How can a nanobody grip a surface where oily side chains, charged groups and a strand's hydrogen-bonding backbone lie side by side? That is the problem posed by this site on a DHH family phosphoesterase from Lactobacillales.

The target sequence is: MTIYSTIIEKIREYDTIIIHRHQRPDPDAVGSQVGLQKLLQKNFPEKTIKVTGFNEPNLAWMAEMDQVSDQDYQGALVIVTDTANTARVDDDRYTQGDFLIKID

The starting nanobody is: QVQLVESGGGLVQAGGSLRLSCAASGRSLSRLTVGWFRQAPGKEREIVGAIYSDSSNTYYADSVRGRVTISRDYAQNTVYLQMNSLKPEDTAVYYCAAGRGILIGGEPPPEIFSYWGQGTQVTVSS

Co-folded model of the target and the binder:
Amino acid sequence: MTIYSTIIEKIREYDTIIIHRHQRPDPDAVGSQVGLQKLLQKNFPEKTIKVTGFNEPNLAWMAEMDQVSDQDYQGALVIVTDTANTARVDDDRYTQGDFLIKID
Amino acid sequence: QVQLVESGGGLVQAGGSLRLSCAASGRSLSRLTVGWFRQAPGKEREIVGAIYSDSSNTYYADSVRGRVTISRDYAQNTVYLQMNSLKPEDTAVYYCAAGRGILIGGEPPPEIFSYWGQGTQVTVSS
Repeated sequence: MTIYSTIIEKIREYDTIIIHRHQRPDPDAVGSQVGLQKLLQKNFPEKTIKVTGFNEPNLAWMAEMDQVSDQDYQGALVIVTDTANTARVDDDRYTQGDFLIKID
Repeated sequence: QVQLVESGGGLVQAGGSLRLSCAASGRSLSRLTVGWFRQAPGKEREIVGAIYSDSSNTYYADSVRGRVTISRDYAQNTVYLQMNSLKPEDTAVYYCAAGRGILIGGEPPPEIFSYWGQGTQVTVSS
């Protein structure tokens, strides 16, 4: 089973998916985070797909993060998109979901 | 709801081999990522390797790559760490840990691991 098939199978198991990235992101990090959100929304329009993190002023032209409540994490799949960055994950609630997928 | 018990530690001469076992009760390890960690005196706990919940993927730290193998026994609900070509630097307390999550493309983050064993001592004499 491929890595992508495994991710898709986990996505199918959850109604809510929350996508994180590392702190102090570059444009590639925000692009990957939001790109995954848009892809999942297109393929699974019934699911709630949110992105979280600090809105860096210099990247606001690309995207603004969603408002994500603590309740959103109950029963949620959390995905952390990572481009081999050593910074901490943005928004420390990424540990509060039901299952964690970290992509490096 | 899962208890992990490590066994198989002991004293071994440099160049020797040892197999550690992580037996689980309360819940099947088949749906969990299982990791092996170690802590030498005066050092931080570090990962040795892991076997992911899909059982087809493993991770090994560079310091042990080529010398260790992690495997599962589904019938015994047990994960093994086979260590070969042991060095005095491998002396540590070894811990088994398990959790819900997978990592693609790197070292499993510690926050995946919710359940921890009490550890087993491995001592490698020169």

Every structure and outcome here is a model's prediction, not a laboratory measurement. Numbering runs sequentially along each chain rather than following an antibody scheme.

Initially the binder relies on its CDR3 loop. Its Ile102 and Ile104 pair backbone to backbone with target Leu100, Lys102 and Asp104, its Arg100 forms a salt bridge with target Asp98, and its Glu111 hydrogen-bonds to target Tyr94. Each step mutates the parent sequence, the best binder so far, and only improvements are carried forward.

Does Gly101Lys confer improved recognition of the target? No, predicted recognition worsens. This CDR3 glycine grazes target Phe99 and Leu100, while the lysine variant cannot be placed reliably. A charge may be unwelcome beside those nonpolar residues.

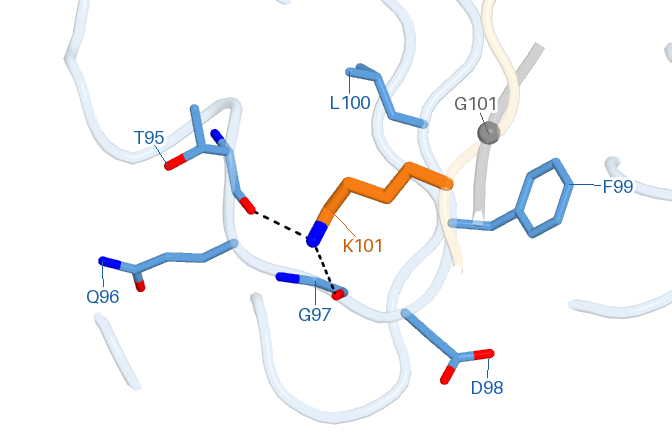
Gly101Lys is shown near target Asp98, Phe99 and Leu100, with the old side chain gray, the new one orange and target residues blue. Here and below, any dashes link polar atoms that lie close in one sampled model; the description keeps to bonds found in a majority of the models.

Where does Ile104Glu + Glu111Arg land relative to the parent sequence? Far below it, in the prediction. In the parent, binder Ile104 rests against target Ile3 and Ile7, and binder Glu111 bonds to target Tyr94; the variant has no dependable pose. Putting a carboxylate among isoleucines is plausibly costly, but either mutation could be responsible.

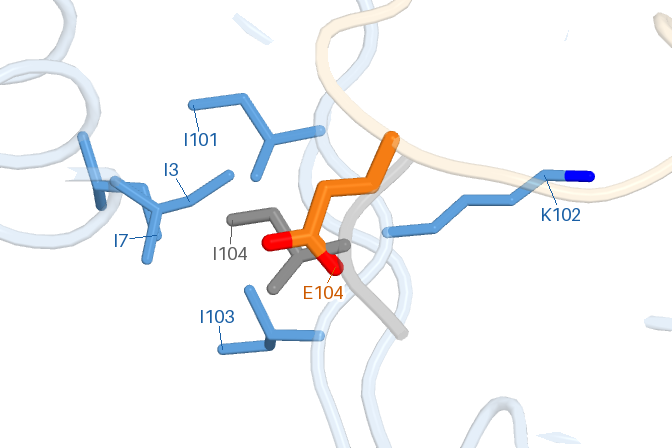
Ile104Glu is shown with target Ile3, Ile7 and Ile103.

Is this binder improved by Gly101Phe? It appears so, by a large predicted margin, and the mutation is kept. Where glycine offered almost nothing, a ring now lies against target Leu100, probably burying nonpolar surface. The gain comes even though binder Ile102 loses its packing with target Ile101, and binder Glu111 its packing with target Tyr94 and Thr95.

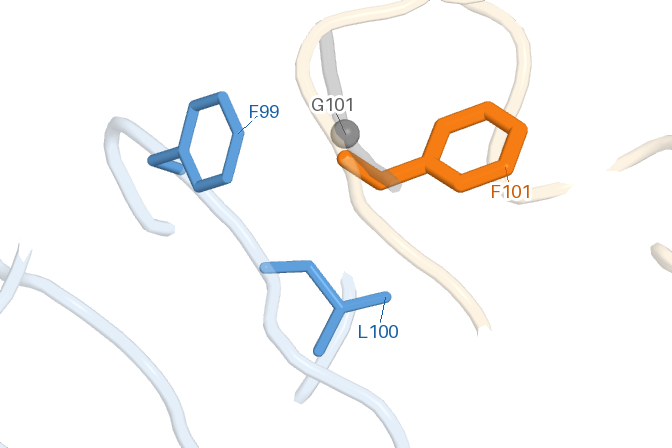
Gly101Phe is shown with target Phe99 and Leu100.

Would you expect Arg31Ala to destabilise the complex? No, predicted stability stays about the same. This CDR1 arginine sits near the like charge of target Lys10, whereas alanine makes no lasting contact. Any repulsion relieved seems minor.

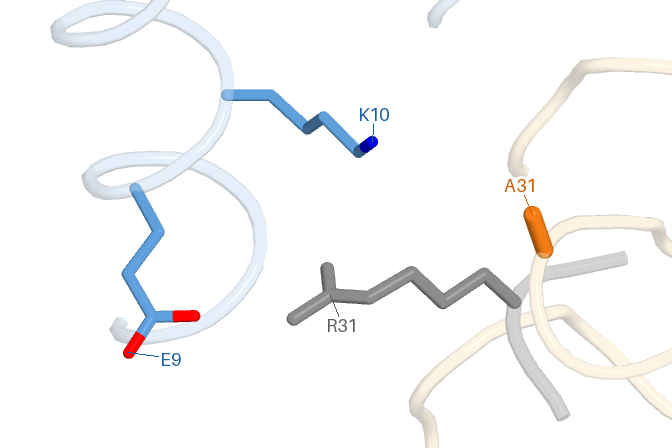
Arg31Ala appears near target Glu9 and Lys10.

Does Asp54Gly + Ser55Val confer improved recognition? Yes, predicted recognition improves, and both CDR2 mutations join the parent sequence. Binder position 54 goes from brushing target Met1 and Thr6 to brushing only the threonine, while valine, unlike serine, lightly meets target Met1, Thr2, Ile3 and Thr6. Shedding a charge or adding nonpolar surface near this helix could help; the step cannot separate them.

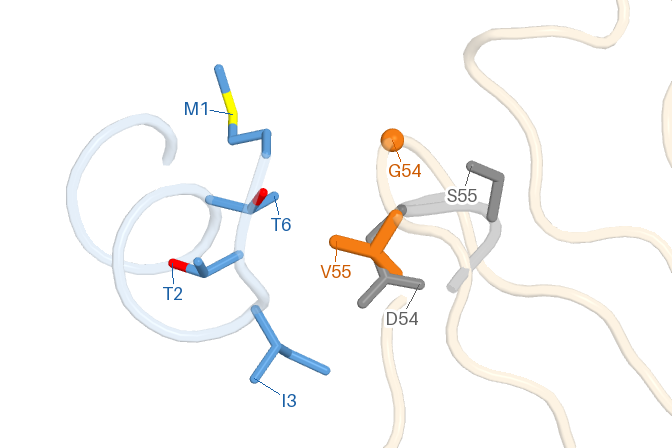
Asp54Gly + Ser55Val is shown with target Met1, Thr2, Ile3 and Thr6.

Where does Leu103Val land relative to the parent sequence? Above it, as modelled, so it is kept. The CDR3 leucine leans on target Lys102, while valine only skims target Lys102 and Asp104. The contacts do not explain the gain, though a beta-branched residue may favor the extended shape needed for backbone pairing.

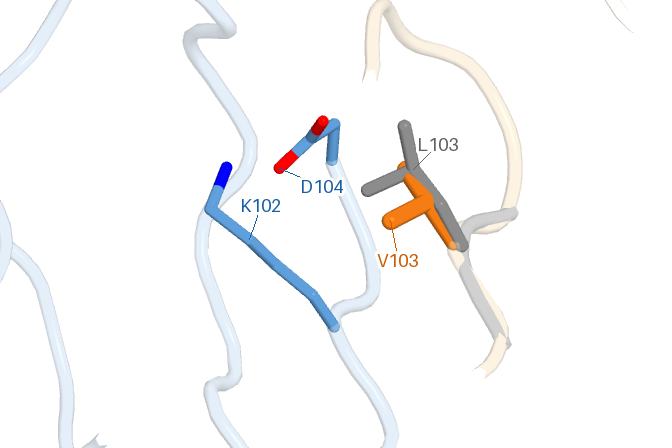
Leu103Val appears beside target Lys102 and Asp104.

Is the binder improved by Ile102Leu? It appears not; predicted binding hardly changes. Leucine retains the backbone bonds and the contacts with target Thr6 and Phe99 but loses target Ile3. Binder Ile104 picks up that contact, perhaps compensating.

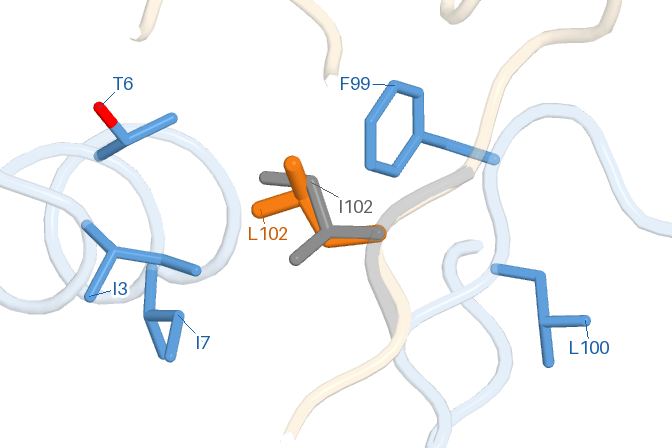
Ile102Leu is shown with target Ile3, Thr6 and Phe99.

Would you expect Ile104Val to destabilise the complex? No, computed stability is much the same. The side chain trades target Ile7 and Ile103 for target Ile3, with backbone pairing intact. A smaller branched hydrophobe apparently suffices.

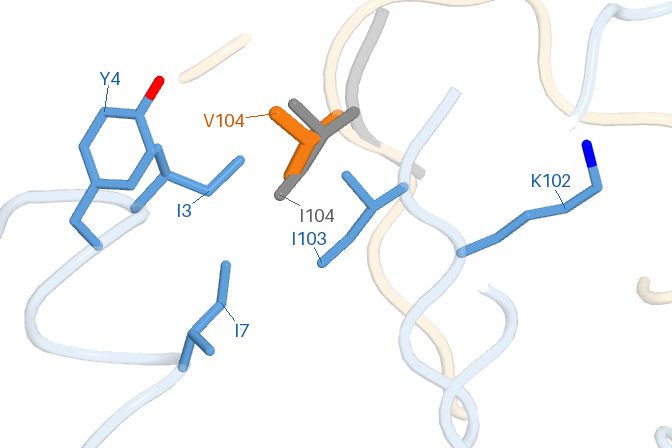
Ile104Val appears among target Ile3, Ile7 and Ile103.

Does Phe101Tyr confer improved recognition? No, predicted recognition worsens sharply. Both rings lie against target Leu100, so the contacts leave this unexplained. One possibility is that the added hydroxyl loses water without finding a hydrogen-bond partner.

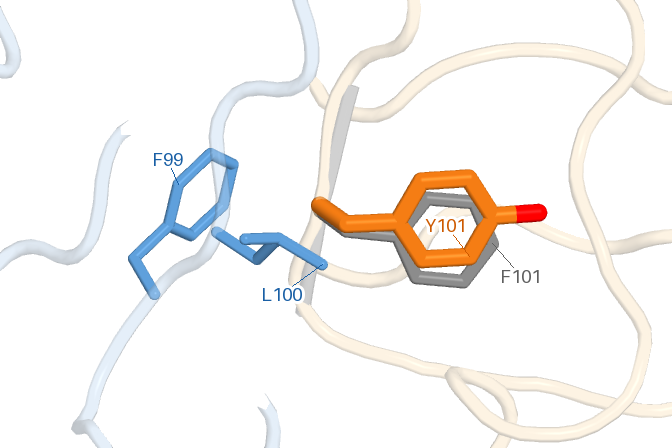
Phe101Tyr is shown with target Phe99 and Leu100.

Where does Phe101Gly land relative to the parent sequence? Below it, by prediction. Restoring glycine exchanges the ring's packing against target Leu100 for faint contact with target Phe99 and Leu100. Elsewhere, binder Val103 gains contact with target Lys102, and binder Glu111 swaps its bond to target Tyr94 for packing against target Thr95. The ring still seems to matter in this newer background.

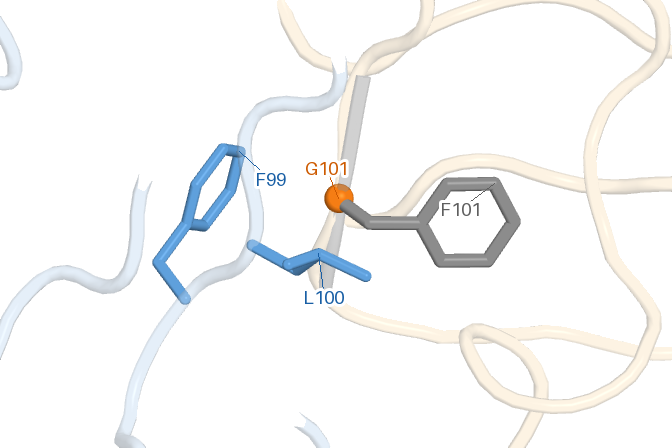
Phe101Gly appears beside target Phe99 and Leu100.

Is the binder improved by Gly106Met? It appears not; predicted binding worsens. This CDR3 glycine grazes target Asn85 and Asp104, whereas methionine presses against target Lys102 and Asp104, and binder Glu111 loses its bond to target Tyr94. An oily chain may suit those charged neighbours poorly, or the loop may need glycine's flexibility.

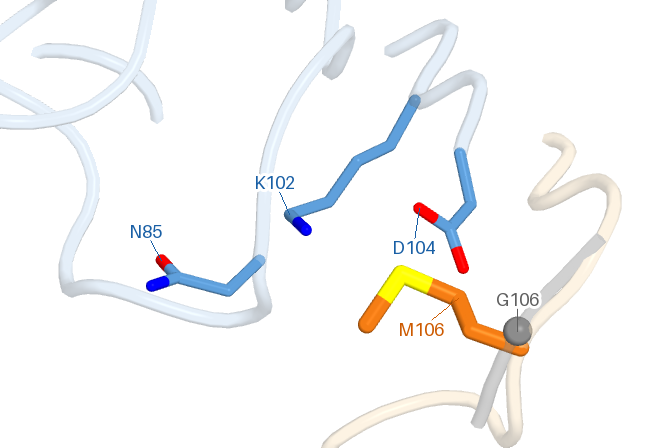
Gly106Met is shown with target Asn85, Lys102 and Asp104.

Would you expect Gly54Val + Val55Ile to destabilise the complex? No, modelled stability holds about level. Both larger residues settle against target Thr6, replacing light touches, and CDR3 gains contacts with target Ile3 and Ile101. However, binder Ser53 and Asn57 lose target Phe99 and Ile3 respectively, so gains and losses may cancel.

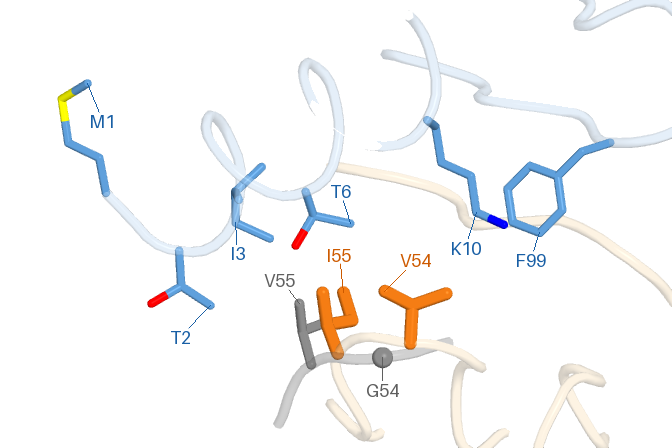
Gly54Val + Val55Ile appears near target Met1, Ile3, Thr6 and Phe99.

Does Arg31Lys confer improved recognition? No; predicted recognition is essentially unaffected. Lysine keeps the charge but, unlike arginine, does not stay near target Lys10. Together with the alanine result, this suggests that binder position 31 contributes little.

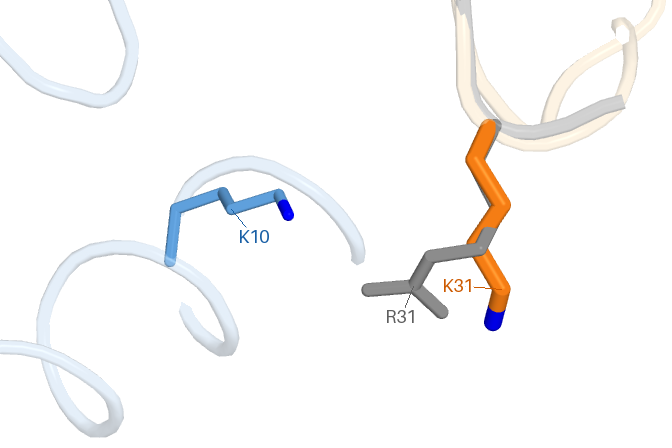
Arg31Lys is shown with target Lys10.

Where does Gly105Tyr + Glu111Tyr land relative to the parent sequence? Far below it, as computed. Binder Tyr105 adds only a glancing touch of target Tyr4 to glycine's brush with target Asp104. Binder Tyr111 replaces the hydrogen bond to target Tyr94 with packing against that residue and target Val89. Binder Ser53 also loses target Phe99, and binder Arg100 its bond to target Tyr14. The added bulk may shift CDR3, though neither mutation is tested alone.

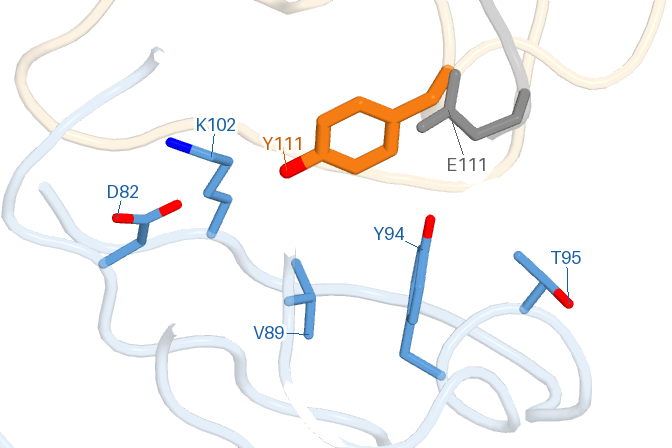
Glu111Tyr appears among target Val89, Tyr94 and Thr95.

Is the binder improved by Arg100Asp + Ile102Thr? It appears not; predicted binding is far worse. In the parent, the arginine bonds to target Asp98 and Tyr14, and the isoleucine nestles against target Ile3, Thr6 and Phe99. No trustworthy pose emerges for the variant. Setting an acid against an acid, making a nonpolar contact polar, or both could explain the fall.

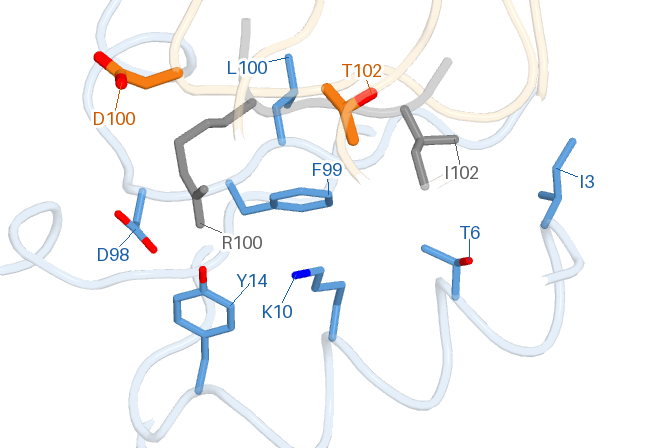
Arg100Asp + Ile102Thr is shown with target Ile3, Thr6, Tyr14, Asp98 and Phe99.

Would you expect Phe101Lys to destabilise the complex? Yes, it is predicted to be strongly destabilised. The ring that covered target Leu100 is gone, and the binder's placement becomes uncertain. As with Gly101Lys, a charge seems ill suited to this nonpolar spot.

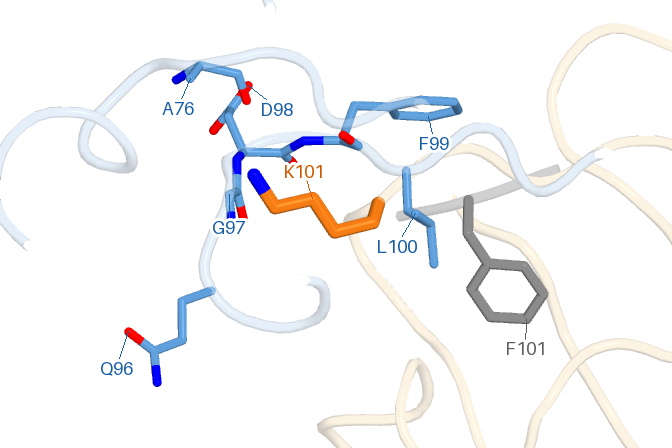
Phe101Lys is laid onto the earlier design's pose, near target Asp98, Phe99 and Leu100.

Does Glu111Gln confer improved recognition? No; modelled recognition is about the same. The hydrogen bond to target Tyr94 gives way to slight contact with target Tyr94 and Thr95, suggesting that neither this bond nor the negative charge is essential.

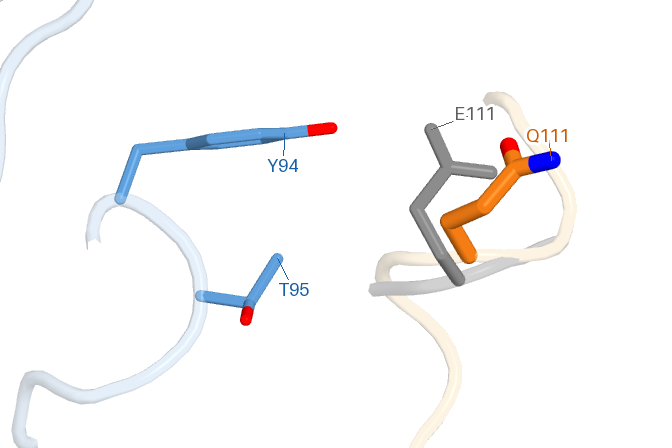
Glu111Gln appears beside target Tyr94 and Thr95.

Where does Ile102Glu + Glu107Asp land relative to the parent sequence? Below it, in the prediction. Binder Glu102 keeps the backbone pairing and the contact with target Phe99 but loses target Ile3 and Thr6. Binder position 107 gives up a backbone hydrogen bond with target Asn85 and merely grazes target Asp104. CDR2 contacts also shift, and binder Arg100 loses its bond to target Tyr14. Charge in a nonpolar niche is a plausible cause, but it is not isolated.

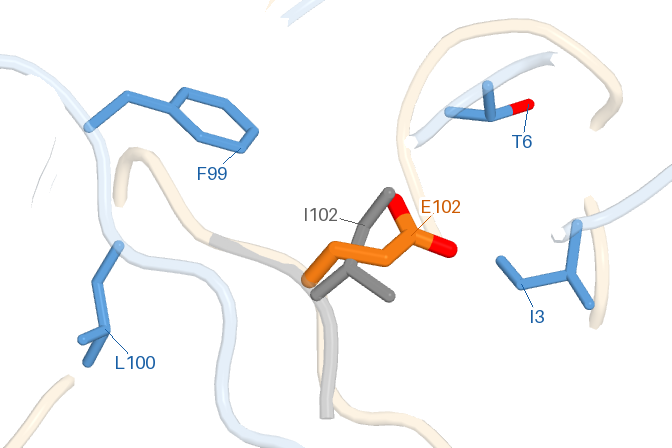
Ile102Glu is shown with target Ile3, Thr6, Phe99 and Leu100.

The best design overall carries Asp54Gly + Ser55Val + Gly101Phe + Leu103Val. It is predicted to be far better than the start, with a confidently modelled interface.

Its sequence is: QVQLVESGGGLVQAGGSLRLSCAASGRSLSRLTVGWFRQAPGKEREIVGAIYSGVSNTYYADSVRGRVTISRDYAQNTVYLQMNSLKPEDTAVYYCAAGRFIVIGGEPPPEIFSYWGQGTQVTVSS

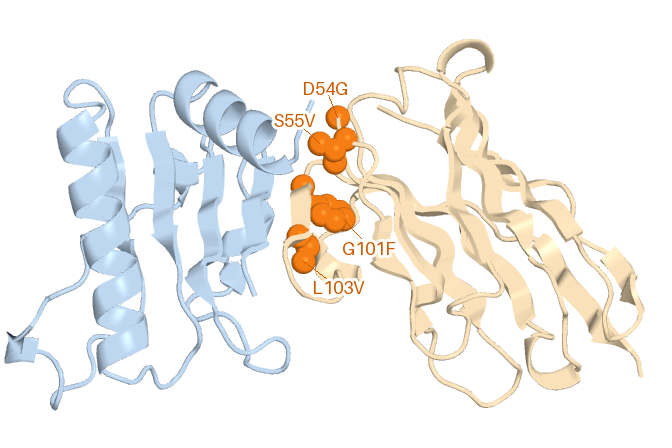
The final complex shows the target in pale blue and the binder in pale orange, with side chains that differ from the start as orange spheres.

What, then, does this target want? The predictions favor a CDR3 that pairs its backbone with target Leu100, Lys102 and Asp104 and is mostly nonpolar along that stretch. On the binder, that means phenylalanine at 101, isoleucine or leucine at 102, valine over leucine at 103, and isoleucine or valine at 104, with Arg100 reaching target Asp98 and Tyr14. In CDR2 they favor Gly54 with Val55, or about equally Val54 with Ile55, while binder position 31 accepts alanine or lysine, and 111 accepts glutamine.

They disfavor lysine, tyrosine or glycine at binder position 101 and methionine at 106. On the weaker evidence of paired mutations, they also discourage acids at binder positions 100, 102 and 104, threonine at 102, and bulky replacements at 105 and 111.